# Design review: a minibinder against an Enterobacterales Rhs family protein

A phenylalanine on a target helix, ringed by binder side chains, was the most distinctive residue of this site on an Rhs family protein from Enterobacterales.

Target sequence, possibly a single domain of the protein: MPDPLGIQGGENLYAYVKNPLSWIDPIGLKGGLNPYGYAHNPSKWVDPYGLAGGVGNKGDANLKQTGGRQVLDPDSLAGWEKAPKFYDKIRADPTDIPTIATNTGWKESHIARIKDHVFFKEHQLRDGIGRFDADPEIVNSWERLKRGDHVKSDFDLLRHEYFESRFEGIFRTDYDTAHKAAVRSGRDWNP

Starting minibinder, 65 residues: DEDDEFDKDFLKDALKYAVEYFKEKKKKGEISEEELEDIKDNIKKELAKLGGDDEAKDLIKKLFQ

Predicted complex (target, then binder):
Amino acid sequence: MPDPLGIQGGENLYAYVKNPLSWIDPIGLKGGLNPYGYAHNPSKWVDPYGLAGGVGNKGDANLKQTGGRQVLDPDSLAGWEKAPKFYDKIRADPTDIPTIATNTGWKESHIARIKDHVFFKEHQLRDGIGRFDADPEIVNSWERLKRGDHVKSDFDLLRHEYFESRFEGIFRTDYDTAHKAAVRSGRDWNP
Amino acid sequence: DEDDEFDKDFLKDALKYAVEYFKEKKKKGEISEEELEDIKDNIKKELAKLGGDDEAKDLIKKLFQ
């Protein structure tokens, strides 16, 4: 990061609590992606399980999962408000690392590194040193990886976060620099 | 083995970005020669774990030209 302080606001921090007027990019610097426009992509509304019985069998979150099942609604304040509790559950889960490794074919050590990077590690962020704020899209992706019903974007997440983790460690940069490097290498994530 | 290739591909891609990034920081006076040597040493440790790679070695040389 060429910024003088090496710390800018947490653009990969999507929590409304920390800086509500400046955090409209839920995945950080995604090159200007509109998170609200993304969430309204019609292809996300196609439910391959729509062959299930009547209307009562489909929740609103399930009806939005055209590219994968969602447990939180990333287009609502409620989804963002619930994400921190899910992050706490993920942090306490002793089974997700080996399960995701089995489901994806990735090594447990790689999944463990990604889990540490995303959920535990303190990063040099734009607004200071801290953990990433909770993101309901990451919750949804992690839960899909655990269940084994993951989609292409969930592999994109793994590659993106693994690259960032290794880059920060080797080159001792802030998060934003590692993120830009990941995207430039073709390891972007666009849920 | 396949794990070594995965990590070598990561390192090559990361070095391509890092070479440009650190050259710009040096040009702007935002990083010292001592800091660059620390980064170079860290990269050498990663290469040693992977058994070396000629392309990665060439990228490291470019970082310090």
């Amino acid at each position: 990061m060429p910024d003088p302080l090496g710390i800018q606001g947490g653009e990969n921090l999507y929590a409304y609590v920390k800086n509500p007027l400046s955090w409209i990019d839920p995945i950080g610097l995604k090159g200007g992606l509109n998170p609200y426009g993304y969430a309204h992509n019609p292809s996300k509304w196609v439910d391959p399980y729509g062959l299930a019985g009547g209307v009562g069998n489909k929740g609103d979150a399930n009806l939005k999962q055209t590219g994968g099942r969602q447990v939180l609604d990333p287009d609502s304040l409620a989804g963002w408000e619930k994400a921190p509790k899910f992050y706490d559950k993920i942090r306490a889960d002793p089974t997700d690392i080996p399960t995701i490794a089995t489901n994806t074919g990735w090594k447990e050590s790689h999944i463990a590194r990604i889990k540490d990077h995303v959920f535990f590690k303190e990063h040099q962020l734009r607004d200071g040193i801290g953990r990433f704020d909770a993101d309901p899209e990451i919750v949804n992706s992690w839960e899909r990886l655990k269940r084994g019903d993951h989609v292409k974007s969930d592999f994109d997440l793994l590659r993106h976060e693994y690259f960032e983790s290794r880059f920060e460690g080797i080159f001792r940069t802030d998060y934003d620099t590692a993120h830009k490097a990941a995207v430039r290498s073709g390891r972007d994530w666009n849920p | 083995d396949e794990d070594d290739e995965f990590d070598k591909d990561f390192l090559k891609d990361a070095l391509k970005y890092a070479v440009e990034y650190f050259k710009e920081k040096k040009k702007k006076g935002e990083i010292s020669e001592e800091e660059l040597e620390d980064i170079k040493d860290n990269i050498k440790k990663e290469l040693a774990k992977l058994g070396g790679d000629d392309e990665a070695k060439d990228l490291i040389k470019k970082l310090f030209q």

All structures and binding effects described here were computed, and none was measured.

That residue, target Phe171, lay in a hydrophobic patch with Phe163, Phe167 and Ile170, bordered by lysines and arginines. The binder's first two helices covered the patch.

## 1. E20L and F22H

E20L and F22H together sharply reduced predicted binding and were dropped. In binder helix 1, Glu20 had formed a salt bridge with target Arg184, whereas Leu20 only grazed target Pro4. Binder Phe22 had rested against target Phe171; His22 instead hydrogen-bonded to the target backbone at Phe171 and Arg172.

The binder shifted, and its Phe10 left target Arg166 and Ile170. Disturbed hydrophobic packing may explain the loss, though neither replacement was tested alone.

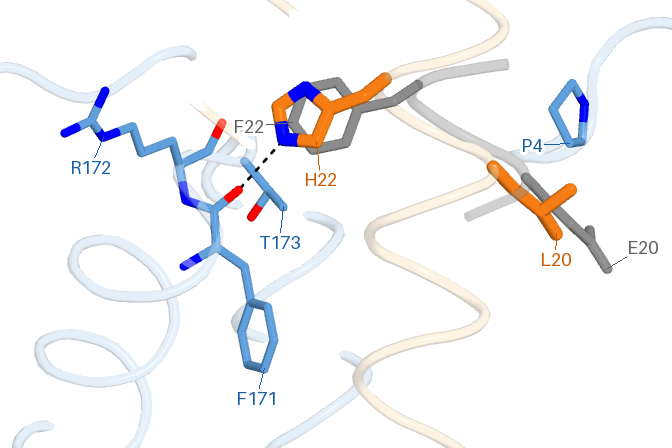
F22H and E20L near target Pro4, Phe171 and Arg172, with the old binder overlaid on the new pose, old side chains gray, new ones orange and target residues blue. Here and below, any dashes link polar atoms that lie close in one sampled model; the text follows the consensus of the predictions, so the two can differ.

## 2. Y17I and E35L

Predicted binding was essentially unchanged by Y17I and E35L, so neither was kept. Binder Ile17 retained the tyrosine's contacts with target Phe167, Ala181 and Arg184, suggesting that a branched hydrophobe could stand in for the ring. In helix 2, binder Leu35 reached target Arg172 as binder Ile39 lost it, perhaps an even trade.

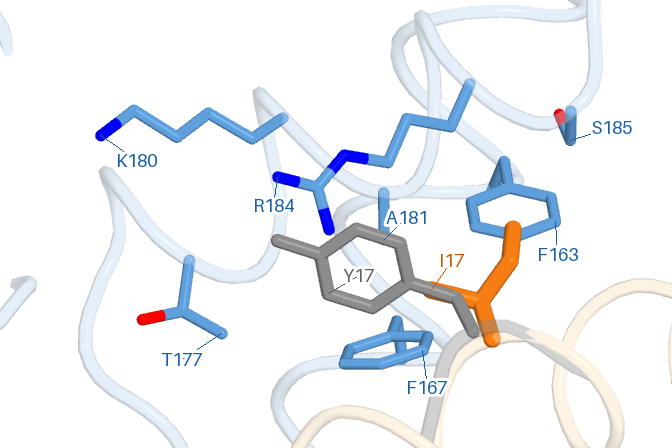
Y17I beside target Phe167, Lys180, Ala181, Arg184 and Ser185.

## 3. D3E and E30T

D3E with E30T made little predicted difference, and the starting design stayed. Near the binder's N-terminus, Glu3 lay against target Lys107 and His110 but lacked the aspartate's salt bridge to Lys107. Binder loop position 30 had no lasting target contact before or after.

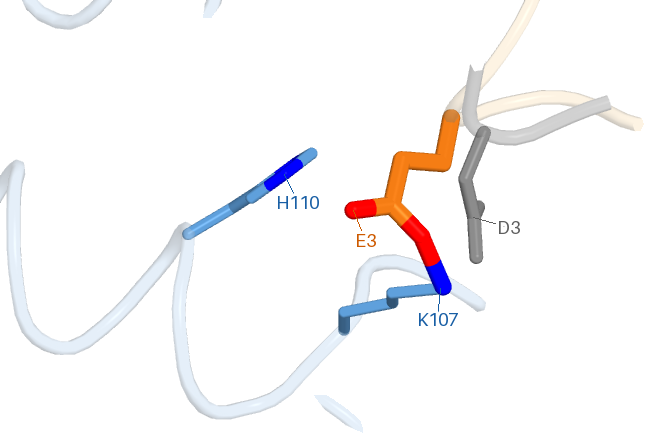
D3E beside target Lys107 and His110.

## 4. D3Q and D9N

D3Q and D9N were expected neither to help nor to hurt, and were set aside. In a shifted pose, binder Gln3 exchanged the salt bridge with target Lys107 for a hydrogen bond to its backbone and added packing against target Trp106 and His110, which may have compensated. Binder position 9 still only brushed target Arg187.

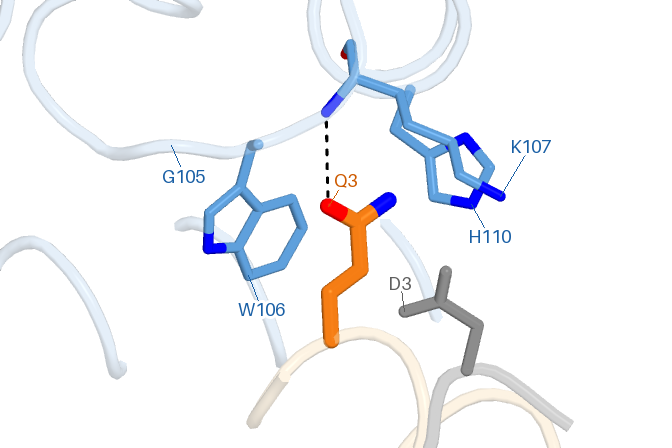
D3Q near target Trp106, Lys107 and His110, with the old binder overlaid on the new pose.

## 5. D3W and D13V

The D3W and D13V variant was a poorer predicted binder and was discarded. Binder Trp3 lay on target Ile170, away from Lys107, while binder Val13 kept target Ser185 but lost Arg187. Both aspartates had formed salt bridges, so removing them together plausibly weakened the charge match with the site's basic rim.

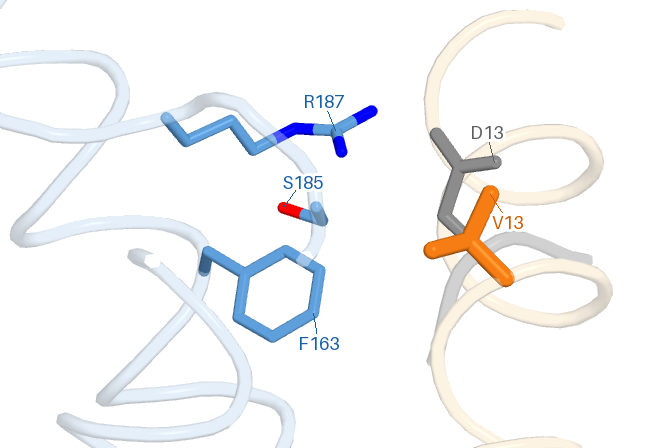
D13V beside target Phe163, Ser185 and Arg187.

## 6. I43L and E46Y

I43L and E46Y, both in helix 2, left predicted binding about level and were not retained. Binder Leu43 lost the isoleucine's packing against target Phe171. Binder Tyr46 replaced the salt bridge to target Arg166 with a hydrogen bond and still covered target Ile170, apparently an adequate substitute.

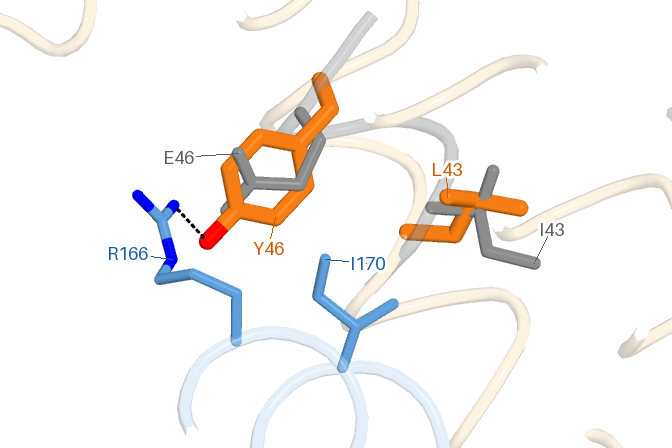
E46Y and I43L near target Arg166 and Ile170, with the old binder overlaid on the new pose.

## 7. D7Q and E30T

D7Q and E30T improved predicted binding, and both entered the best design so far. In helix 1, binder Asp7 had hydrogen-bonded to target Tyr162 and paired with Arg166. The longer Gln7, whose amide both donates and accepts hydrogen bonds, bonded to target His110, Tyr162 and Arg166. Binder Asp3 also gained a hydrogen bond to that histidine.

Binder Thr30 made no steady contact, so the wider polar network is a plausible explanation, but the replacements were not separated.

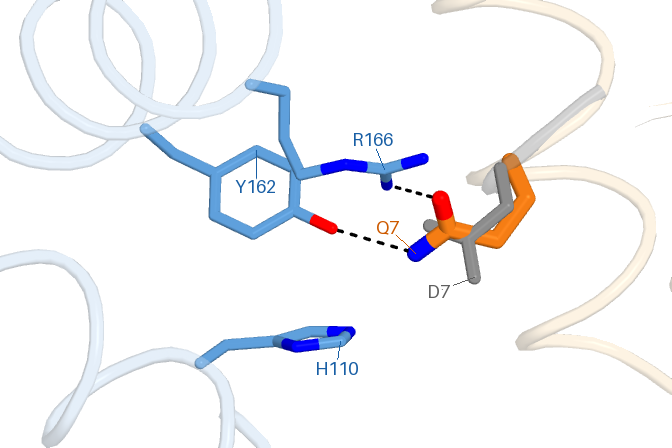
D7Q among target His110, Tyr162 and Arg166.

## 8. D3E and Y17I

Adding D3E and Y17I left predicted binding much the same, and neither was adopted. Binder Glu3 kept the hydrogen bond to target His110 but not the salt bridge to Lys107, and binder Ile17 packed as in round 2. Binder Gln7 lost its bond to target His110, suggesting that this bond was dispensable.

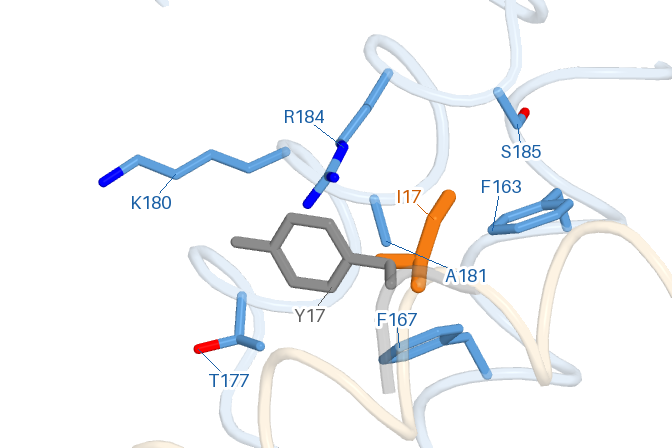
Y17I with target Phe167, Ala181, Arg184 and Ser185.

## 9. E35L and K40R

E35L and K40R brought no clear predicted change and were left out. Binder Leu35 again met target Arg172, while binder position 40 stayed off the interface and binder Tyr21 lost target Thr173. Extra packing on this arginine seemed to offer little.

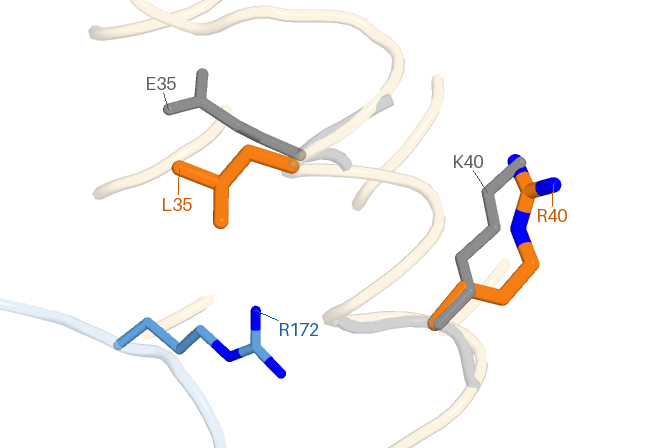
E35L and K40R shown with target Arg172.

## 10. Y17I and E35L

Y17I and E35L, now made in the round 7 design, again left predicted binding unchanged and were not kept. Binder position 17 traded target Lys180 for Ser185, which binder Asp13 stopped touching, and binder Leu35 met target Arg172. The packing appeared to be rearranged without net benefit.

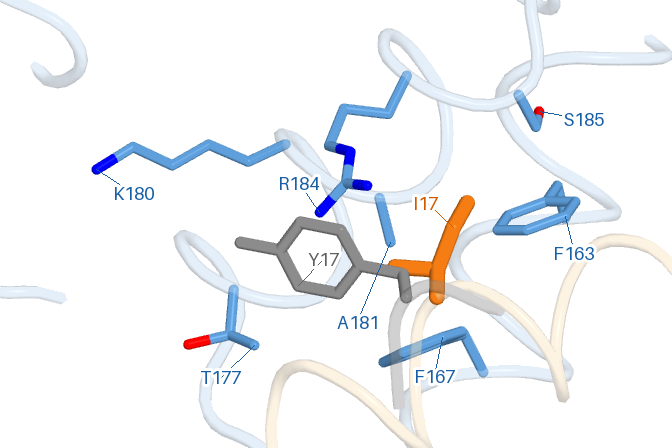
Y17I near target Phe167, Lys180, Ala181 and Ser185.

## 11. E5Q and Y21L

With E5Q and Y21L, predicted binding held steady, and the best design so far stood. Binder position 5 had no stable target contact in either form. Binder Leu21 kept the tyrosine's contact with target Thr177 but lost Thr173, so the ring seemed unnecessary there.

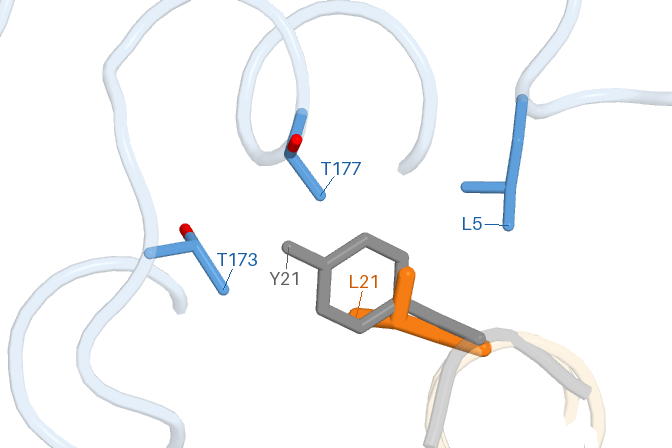
Y21L beside target Leu5, Thr173 and Thr177.

## 12. Q7E and G52D

Q7E and G52D gave a comparable predicted binder, which was not carried forward. Binder loop position 52 remained off the interface. Binder Glu7 lost target His110, hydrogen-bonded to Tyr162 and formed a salt bridge with Arg166, just like the original aspartate. These contacts alone therefore do not explain the gain in round 7, although the extra length shared by glutamine and glutamate might.

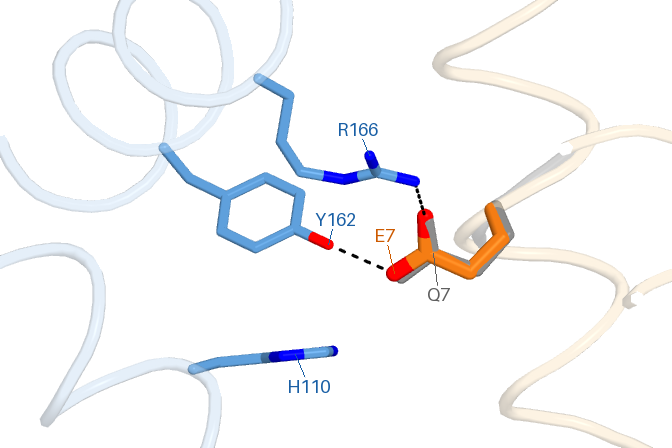
Q7E among target His110, Tyr162 and Arg166.

## 13. E20P and D38V

E20P and D38V produced a better predicted binder, and both were kept. The pose shifted, with binder Pro20 giving up the salt bridge to target Arg184 and only skimming target Leu29. In helix 2, binder Val38 brushed target Arg172, where the aspartate had made no steady contact.

Such faint contacts do not account for the gain. Proline often bends a helix and may have reseated helix 1, but neither replacement was isolated. Loss of the same salt bridge was thus unlikely to explain round 1 by itself.

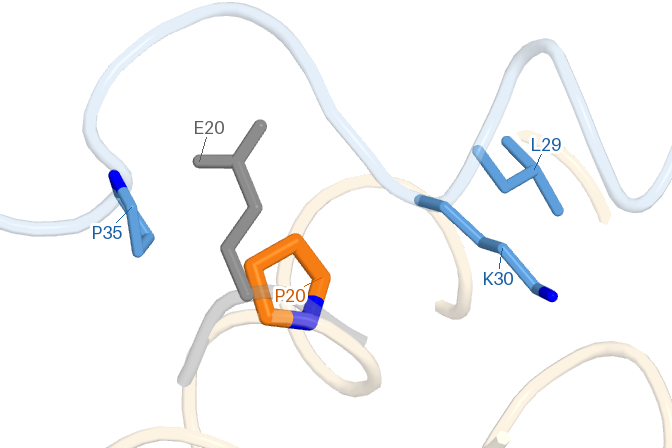
E20P near target Leu29, Lys30 and Pro35, with the old binder overlaid on the new pose.

## 14. K16V and Y21S

K16V and Y21S had no clear effect on predicted binding and were passed over. Binder Val16 lay against target Leu29 as the lysine had. The small Ser21 of the binder no longer reached target Thr177, further evidence that this position contributed little.

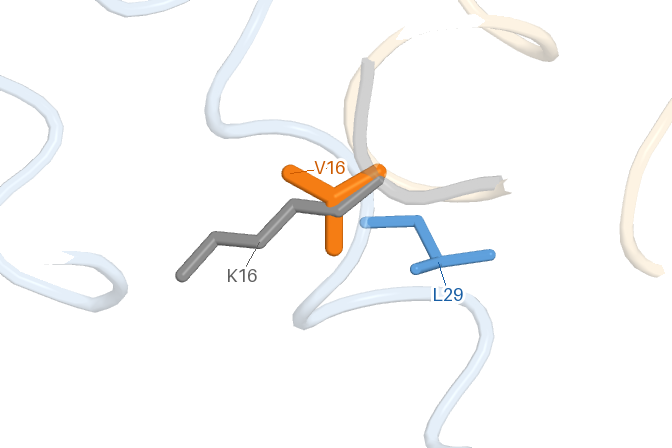
K16V beside target Leu29.

## 15. F10E and N42A

F10E with N42A was expected to hurt binding severely and was rejected. Binder Phe10 had nestled against target Phe163, Arg166 and Ile170, whereas Glu10 made only glancing contacts. Binder Ala42 still touched target Ile170 but lacked the asparagine's hydrogen bond to its backbone.

The binder slid, its Phe6 leaving target Trp106 for the vacated patch and its Asp3 losing the bond to target His110. This suggests that the patch favored a ring over a carboxylate, though the lost backbone bond may also have mattered.

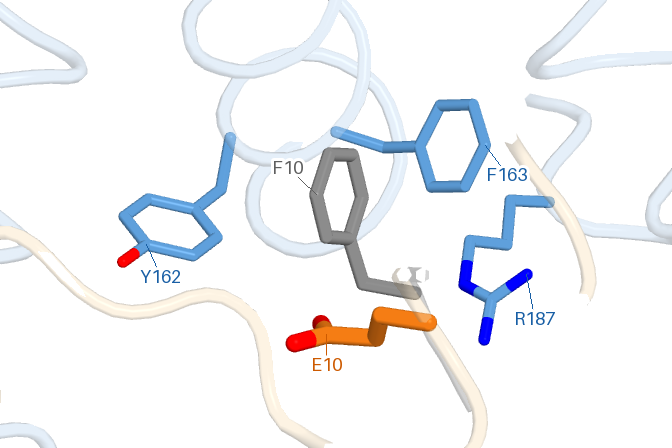
F10E near target Tyr162, Phe163 and Arg187, with the old binder overlaid on the new pose.

## 16. F6R and K62N

F6R and K62N reduced predicted binding and were not kept. Binder Phe6 had sat among target Trp106, His110 and Tyr162, and binder Lys62, in helix 3, against target Pro26. The pose moved, and neither new side chain held a target contact. Arginine can stack on aromatic rings but did not here, and either loss of packing could have contributed.

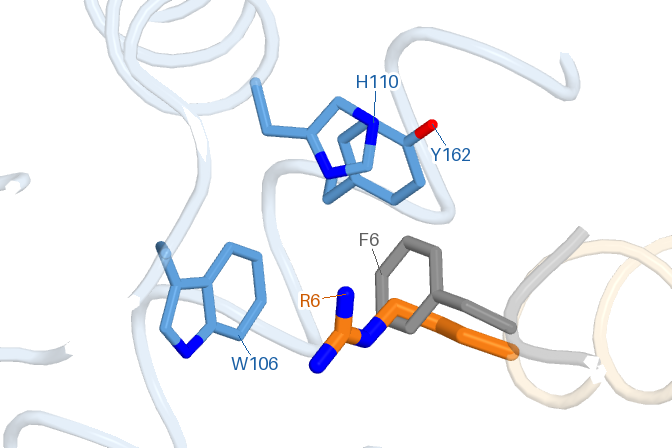
F6R beside target Trp106, His110 and Tyr162.

## The final design

The round 13 design, carrying D7Q, E20P, E30T and D38V, was the best overall and a far better predicted binder than the start, with a confidently modelled interface.

Final sequence: DEDDEFQKDFLKDALKYAVPYFKEKKKKGTISEEELEVIKDNIKKELAKLGGDDEAKDLIKKLFQ

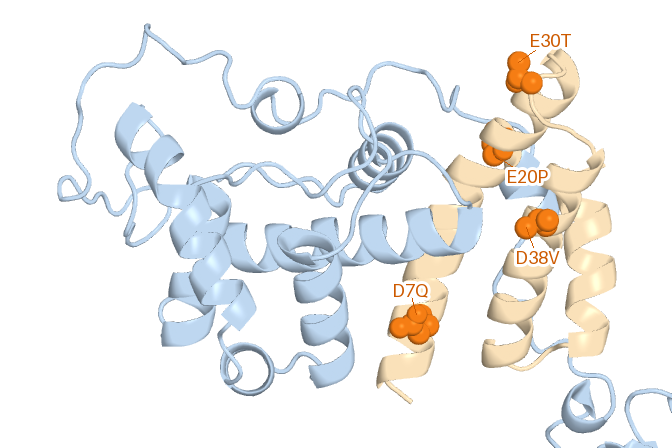
The whole final complex, with the target pale blue, the binder pale orange and side chains that differ from the start as orange spheres.

## What this target wants from a binder

The predictions favored a hydrophobic helical face with polar edges. Binder Phe6 filled the target's Trp106, His110 and Tyr162 cluster, and binder Phe10 covered target Phe163 and Ile170. Binder Ala14, Leu15, Ala18, Phe22, Ile39 and Ile43 surrounded target Phe171. Binder leucines 11, 47, 50, 59 and 63 met the target stretch from Leu21 to Leu29, though they were never varied.

At the edges, the predictions favored glutamine or glutamate at binder position 7, facing target Tyr162 and Arg166. The best design also kept binder Asp13 against target Arg187, Asn42 against the target backbone and a hydrogen-bond acceptor at position 46. Binder Pro20 and Val38 were supported only as a pair. Binder position 17 accepted tyrosine or isoleucine, position 3 accepted aspartate, glutamate or glutamine, and position 21 was permissive.

The changes to avoid, each inferred from paired replacements, were charged residues in place of binder Phe6 or Phe10, a more polar ring in place of Phe22, and hydrophobic residues in place of both Asp3 and Asp13.